User: The target is a thiol:disulfide interchange protein from Flavobacteriales.

Target sequence: MKKLILGVALCVATMGFSQKTMPSMKLKSLQGKTFSLTDGFNEKDRFYIFSFWATWCVPCIEELESFNELKEDWASKLNYQIVPVSIDDSRGARRIKPLVNGKGWEYDPILLDSNQALKRKLGIANPPYLVIVKNGEVIKTLSGMEPGGAERLLQELSEMK

Starting minibinder: SAYNSIDYYDVTFLTPEQRERLKETFKTKEGRREVGRMRREYRLQGMSYKEAQRKAILDYLAR

Predicted starting complex, target first:
Amino acid sequence: MKKLILGVALCVATMGFSQKTMPSMKLKSLQGKTFSLTDGFNEKDRFYIFSFWATWCVPCIEELESFNELKEDWASKLNYQIVPVSIDDSRGARRIKPLVNGKGWEYDPILLDSNQALKRKLGIANPPYLVIVKNGEVIKTLSGMEPGGAERLLQELSEMK
Amino acid sequence: SAYNSIDYYDVTFLTPEQRERLKETFKTKEGRREVGRMRREYRLQGMSYKEAQRKAILDYLAR
Repeated sequence: MKKLILGVALCVATMGFSQKTMPSMKLKSLQGKTFSLTDGFNEKDRFYIFSFWATWCVPCIEELESFNELKEDWASKLNYQIVPVSIDDSRGARRIKPLVNGKGWEYDPILLDSNQALKRKLGIANPPYLVIVKNGEVIKTLSGMEPGGAERLLQELSEMK
Repeated sequence: SAYNSIDYYDVTFLTPEQRERLKETFKTKEGRREVGRMRREYRLQGMSYKEAQRKAILDYLAR
């Protein structure tokens, strides 16, 4: 009988590098839909910008205003999506919809991390905080907001190969 | 759709007439986008967010 020799070479796929990814978690959106952080945001070659914010965070609100204002200029220049993730607790989360409607923000979905489990799992101390994901990999994180930072990020992403 | 509201902006520096004009401006994406573009330019010049927003609103309403 002939011996099979092939199986060992297939097992050499190296897992010797560590690749940062989003946690395998589900969050509800503002509209009550449930999203997997992995399966819900996995379009190939699309940048997902998870924007951690709260209704009490003035610089977070400035950042999201900027991204909302930039949307029409950038929609044809970059394949991306802003995914706001609120860390407001259950009581504070009642303020999200009035604020979003009052400012005319067009984000969909807006995810709710009301128990802050995602924030803690990612080691996020304070908003504003951005987590940029492409093809299932966290490629960049940003803490804090600099003047012009929203457009500078979109420009930087558009120059990536 | 609900109207966008200026209640989520600091408008204490405006007259009642200017607040009404700003409400009309912010009903449209174009108005919000243009005021936002002006604010972002002033931010790049080194103004604080509050100063940049005030100046953008006043300059837009002066047009």

All structures here, and all verdicts on whether binding rises, falls or holds, are computed rather than measured.

The first candidate changes the binder's opening loop: S to G at position 1 and N to L at position 4. S1 has no steady target contact, while N4 grazes target N101, G102 and G104. I claim that this candidate and the starting design, our baseline, have about equal predicted affinity. True or false?

Reply: False; predicted binding is weaker. G1 also lacks steady contact, and L4 only brushes target N101, G102 and K103. Such small contact changes do not explain the drop, and either substitution could be responsible.

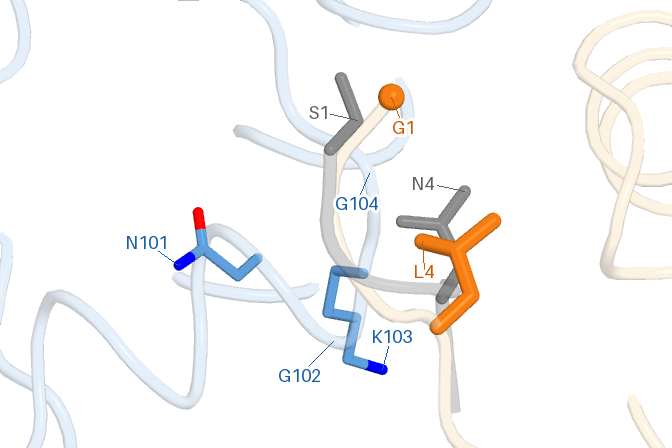
N to L at position 4 and S to G at position 1 near target N101 to G104, with old side chains gray, new ones orange and target residues blue. Throughout, dashed lines are the polar contacts of just the one model drawn; the text follows the consensus of the predictions, so the two can differ.

User: Next come Y to E at position 9, in that loop, and R to I at position 32, in helix 2. Y9 lightly touches target E65 and K103, and R32 skims target E69, K103 and G104. Does predicted affinity improve?

Reply: No, it drops sharply, and no reliable binding pose emerges. One substitution adds a negative charge and the other removes a positive one, both near target glutamates, which may be unfavorable. Their effects cannot be separated.

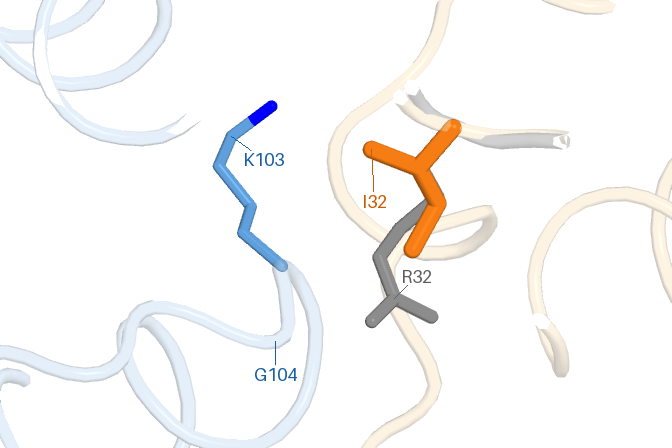
R to I at position 32, overlaid on the baseline pose near target K103 and G104.

User: Take Y to K at position 3 with R to F at position 43. Y3, in the loop, grazes target N101. R43, in helix 2, forms a salt bridge with target E62 and rests against P147. True or false: this candidate is predicted to bind less tightly than the baseline.

Reply: True, far less tightly, and its placement on the target is uncertain. A bulky, nonpolar phenylalanine may suit the spot beside target E62 poorly, but the new lysine could also contribute.

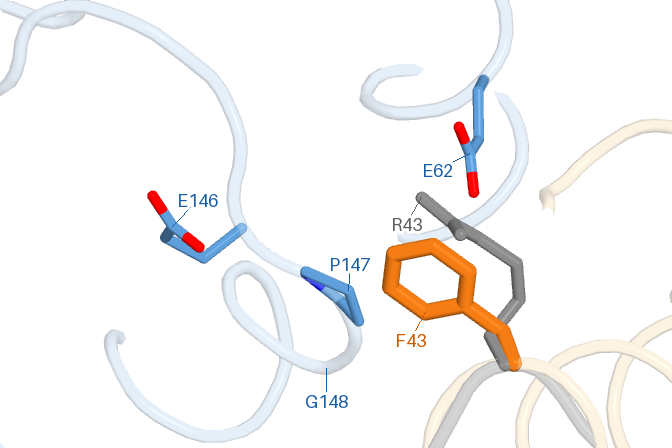
R to F at position 43, overlaid on the baseline pose near target E62 and P147.

User: In helix 2, consider R to K at position 39 and R to E at position 40. Both arginines form salt bridges with target E69. R39 also hydrogen bonds to target S66, while R40 lies against S66 and L70. My claim is that predicted binding stays about equal.

Reply: False; it is much weaker, with no dependable pose. E40 would put a negative charge beside target E69, and lysine offers fewer hydrogen bonding options than arginine. Either could undermine this cluster of contacts.

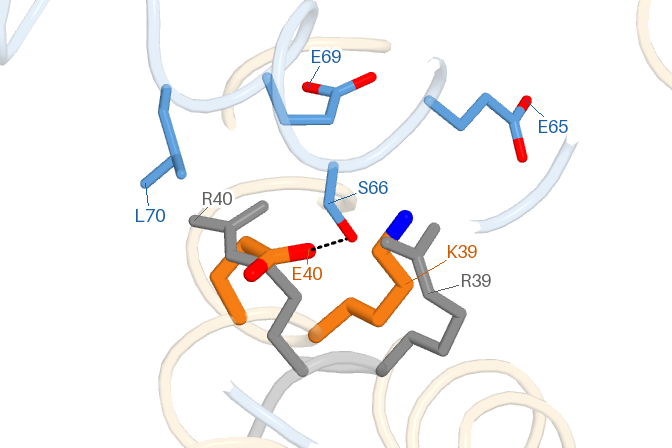
R to K at position 39 and R to E at position 40, with target S66, E69 and L70.

User: Y49, in binder helix 3, leans against target E62 and hydrogen bonds to E65. Does Y to K at position 49 raise predicted affinity?

Reply: No, it falls steeply, and the model cannot place the binder with confidence. Lysine might seem a natural partner for two glutamates, but the tyrosine's broad ring probably supplies packing that a flexible, charged chain cannot.

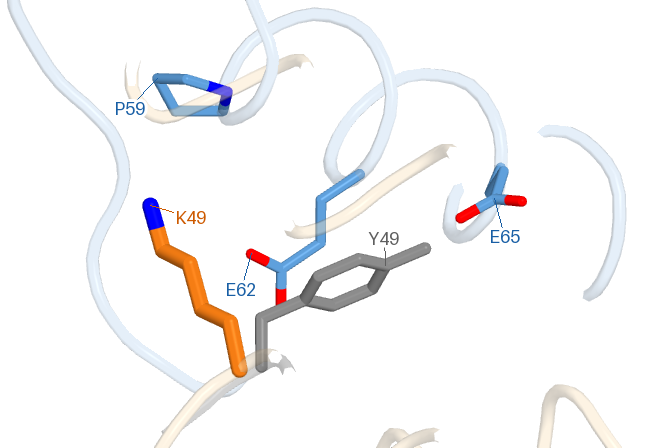
Y to K at position 49, overlaid on the baseline pose near target P59, E62 and E65.

User: Now Y to E at position 3, where the tyrosine just reaches target N101. True or false: modelled binding is weaker than the baseline's.

Reply: False; it is predicted to be tighter, and this candidate becomes the baseline. E3 makes no steady contact with the target, so the contacts do not account for the gain. An indirect effect on the loop is possible.

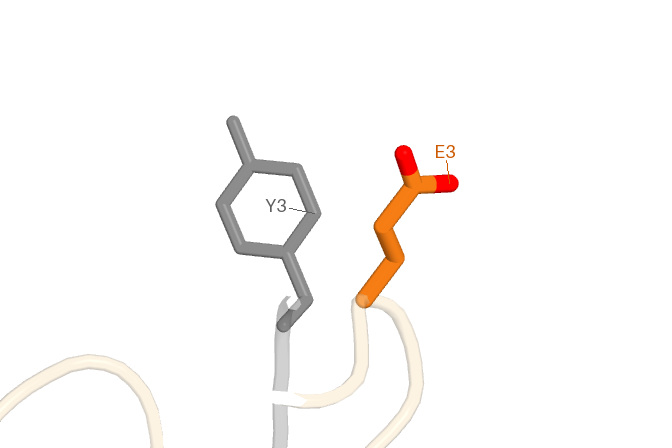
Y to E at position 3, with no target residue close enough to draw.

User: In helix 2, take K to R at position 29 and R to I at position 40. K29 forms salt bridges with target E72 and E106 and packs against the latter. R40 pairs with target E69 and lies against S66 and L70. Is it true that predicted binding is about unchanged?

Reply: No, it is far weaker, without a trustworthy pose. Position 29 keeps its charge, whereas isoleucine cannot form a salt bridge with target E69. That makes position 40 the likelier cause, though it is not tested alone.

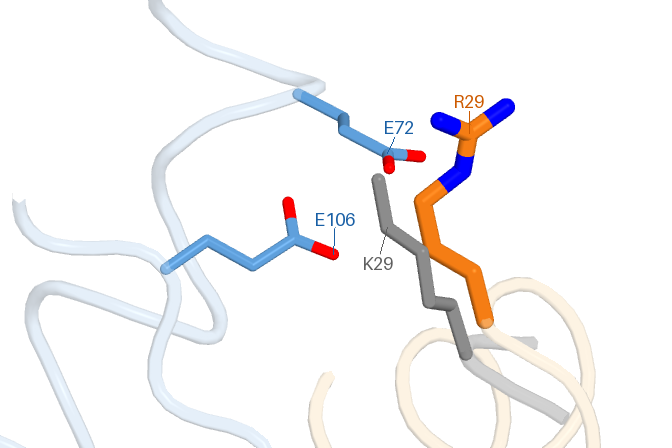
K to R at position 29, with target E72 and E106.

User: Q53, in binder helix 3, has no steady target contact. Does Q to N at position 53 improve computed affinity?

Reply: No, it drops heavily, and the pose becomes unreliable. The contacts offer no explanation. Asparagine is shorter and less favorable in helices than glutamine, so it may disturb the binder's own structure.

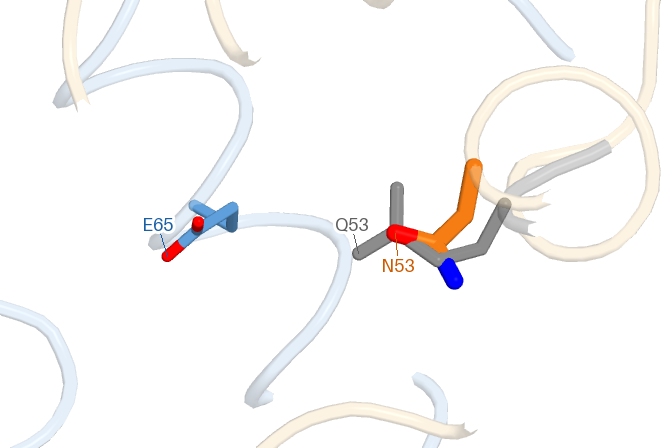
Q to N at position 53, with target E65.

User: Back in the loop, S5 now only brushes target G102. True or false: S to R at position 5 weakens predicted binding.

Reply: False; predicted binding strengthens, and R5 joins E3 in the baseline. The arginine hydrogen bonds to the backbone of target N101 and G102 and packs against G102 and K103. These residues end a helix, where exposed carbonyl oxygens likely suit a long, positively charged hydrogen bond donor.

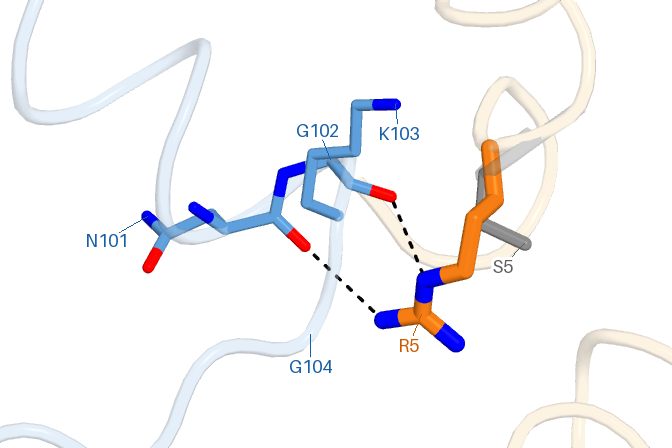
S to R at position 5, with target N101 to G104.

User: Consider R to K at position 43, where the arginine pairs with target E62 and touches P147. I claim the predicted affinities are about equal.

Reply: False; this candidate is predicted to bind much worse, with no clear pose. Keeping the positive charge is not enough. Shape may matter more, since lysine lacks the flat end group that arginine can lay against target P147.

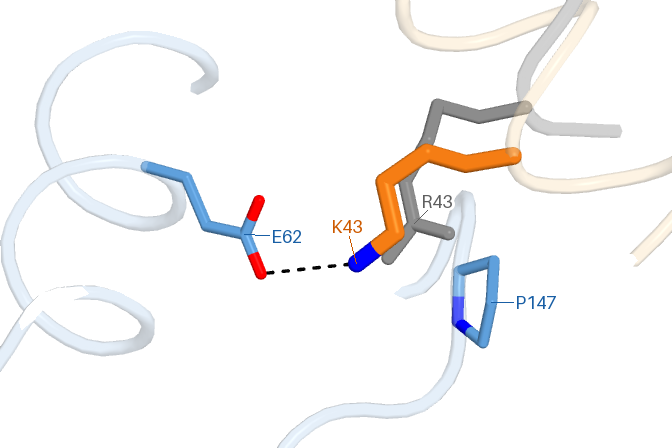
R to K at position 43, with target E62 and P147.

User: Does S to N at position 1, where the serine has no lasting target contact, improve predicted affinity?

Reply: No, it holds steady, and the baseline stays. N1 makes no lasting contact either, so swapping small polar residues at this tip probably leaves the interface alone.

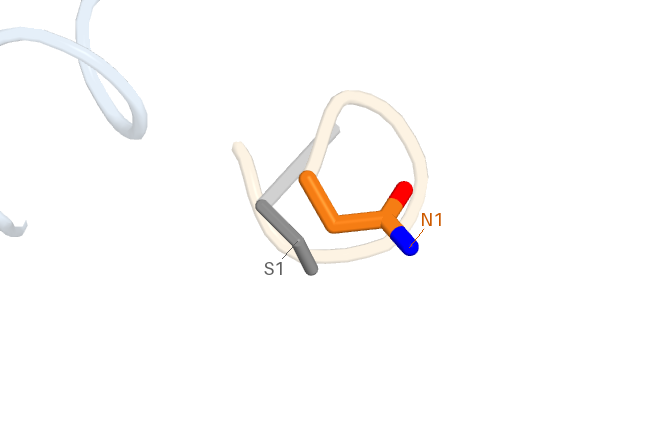
S to N at position 1, with no target residue close enough to draw.

User: Next is R to H at position 39, whose arginine hydrogen bonds to target S66 and forms a salt bridge with E69. True or false: the candidate is expected to bind less tightly.

Reply: True, by a wide margin, and no convincing pose is found. Histidine is shorter and mostly uncharged, so it probably cannot serve both target residues as arginine does.

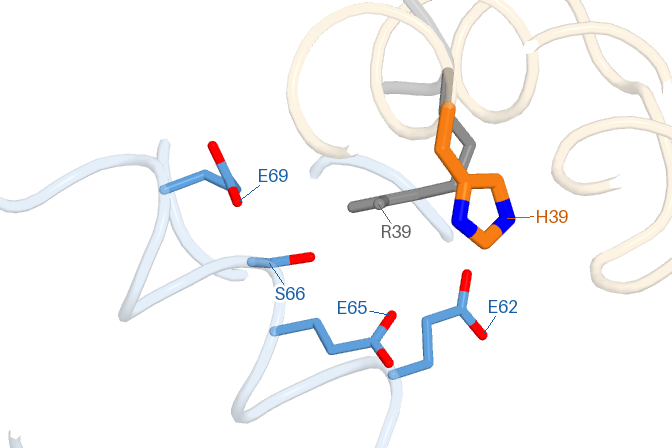
R to H at position 39, with target E62, E65, S66 and E69.

User: Take R to S at position 5 with Y to D at position 8. R5 holds the target backbone at N101 and G102. Y8, in the same loop, nestles against target P98, L99, G102 and K103, with hydrogen bonds involving the P98 backbone and K103. My claim: predicted binding is about equal.

Reply: False; it is far worse, and the pose is in doubt. The previous baseline had S5 and a well-defined pose, and this candidate differs from it only at position 8. That points to the aspartate, probably too small and charged to replace the ring's packing.

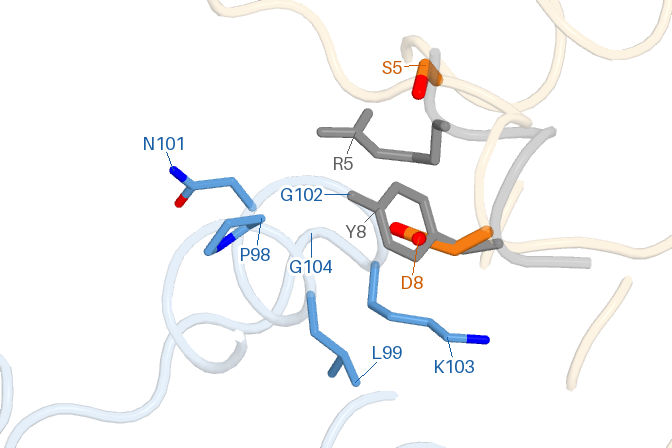
R to S at position 5 and Y to D at position 8, with target P98, L99, G102 and K103.

User: What about Y to L at position 9 with R to E at position 33? Y9 now hydrogen bonds to target E65 and rests on K103. R33, in helix 2, packs against target E72 and forms a salt bridge with it. Does predicted affinity rise?

Reply: No, it plunges, leaving no credible pose. Leucine cannot make the tyrosine's hydrogen bond, and E33 would face the like charge of target E72. Either or both could explain the loss.

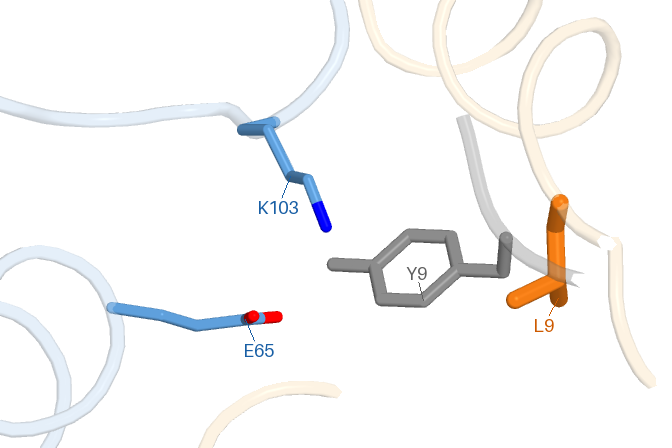
Y to L at position 9, overlaid on the baseline pose near target E65 and K103.

User: Now R to N at position 33 and R to H at position 43. These arginines form salt bridges with target E72 and E62 respectively, and R43 also touches P147. True or false: predicted binding is weaker.

Reply: False; it is predicted to be stronger, and both substitutions enter the baseline. N33 hydrogen bonds to target E72, while H43 keeps the packing on P147 without the salt bridge. Histidine's small, flat, polar ring may fit where lysine does not.

Elsewhere, binder K29 loses its salt bridge with target E72, binder Y49 loses its hydrogen bond to target E65, and binder E30 comes near the like-charged E72. The contacts therefore do not readily explain the gain, and neither substitution can take sole credit.

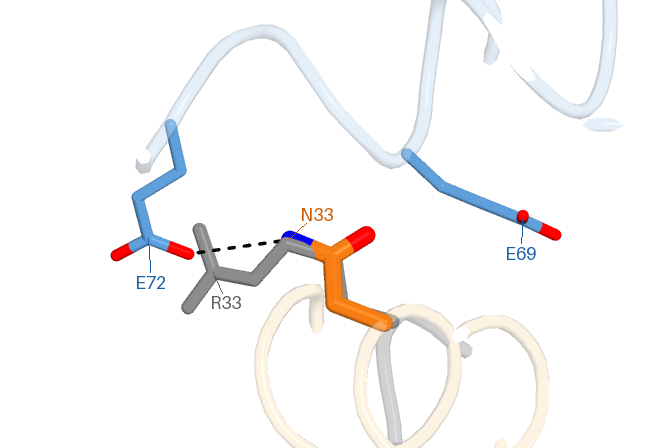
R to N at position 33, with target E69 and E72.

User: R32 only skims target K103 and G104. I claim that R to K at position 32 leaves predicted binding about equal.

Reply: False; it is much weaker, with no secure pose. Such light contacts do not explain it. Arginine may help support the binder's own structure in a way lysine cannot.

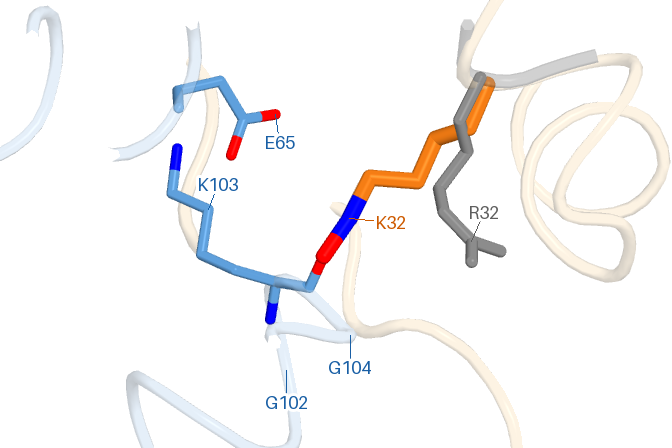
R to K at position 32, with target E65, G102, K103 and G104.

User: Which design is best overall, and what does this target want?

Reply: The best carries Y to E at position 3, S to R at position 5, R to N at position 33 and R to H at position 43. It is predicted to bind far better than the start, with a confidently modelled interface.

Its sequence: SAENRIDYYDVTFLTPEQRERLKETFKTKEGRNEVGRMRREYHLQGMSYKEAQRKAILDYLAR

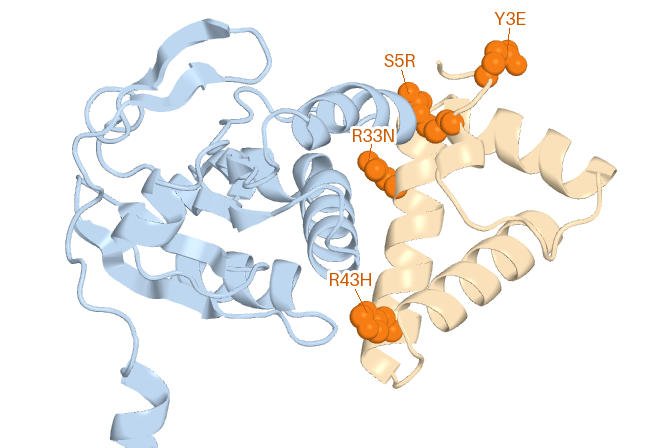
The final complex, with the target pale blue, the binder pale orange and side chains that differ from the start as orange spheres.

The predictions favor a binder loop that grips the target helix end from P98 to K103, with arginine at position 5 for backbone hydrogen bonds and tyrosine at position 8 for packing. Along the target's acidic helix, they favor binder R39 and R40 at S66 and E69, and tyrosines at positions 9 and 49 against E65 and E62. Binder K29 pairs with target E106.

Not every target glutamate needs a positive partner: binder N33 at target E72 and binder H43 at target P147 are favored together. Binder E3, R32 and Q53 are worth keeping despite little direct contact.

The predictions argue against placing acidic side chains opposite target glutamates, giving up the interface tyrosines, or assuming that lysine can stand in for arginine.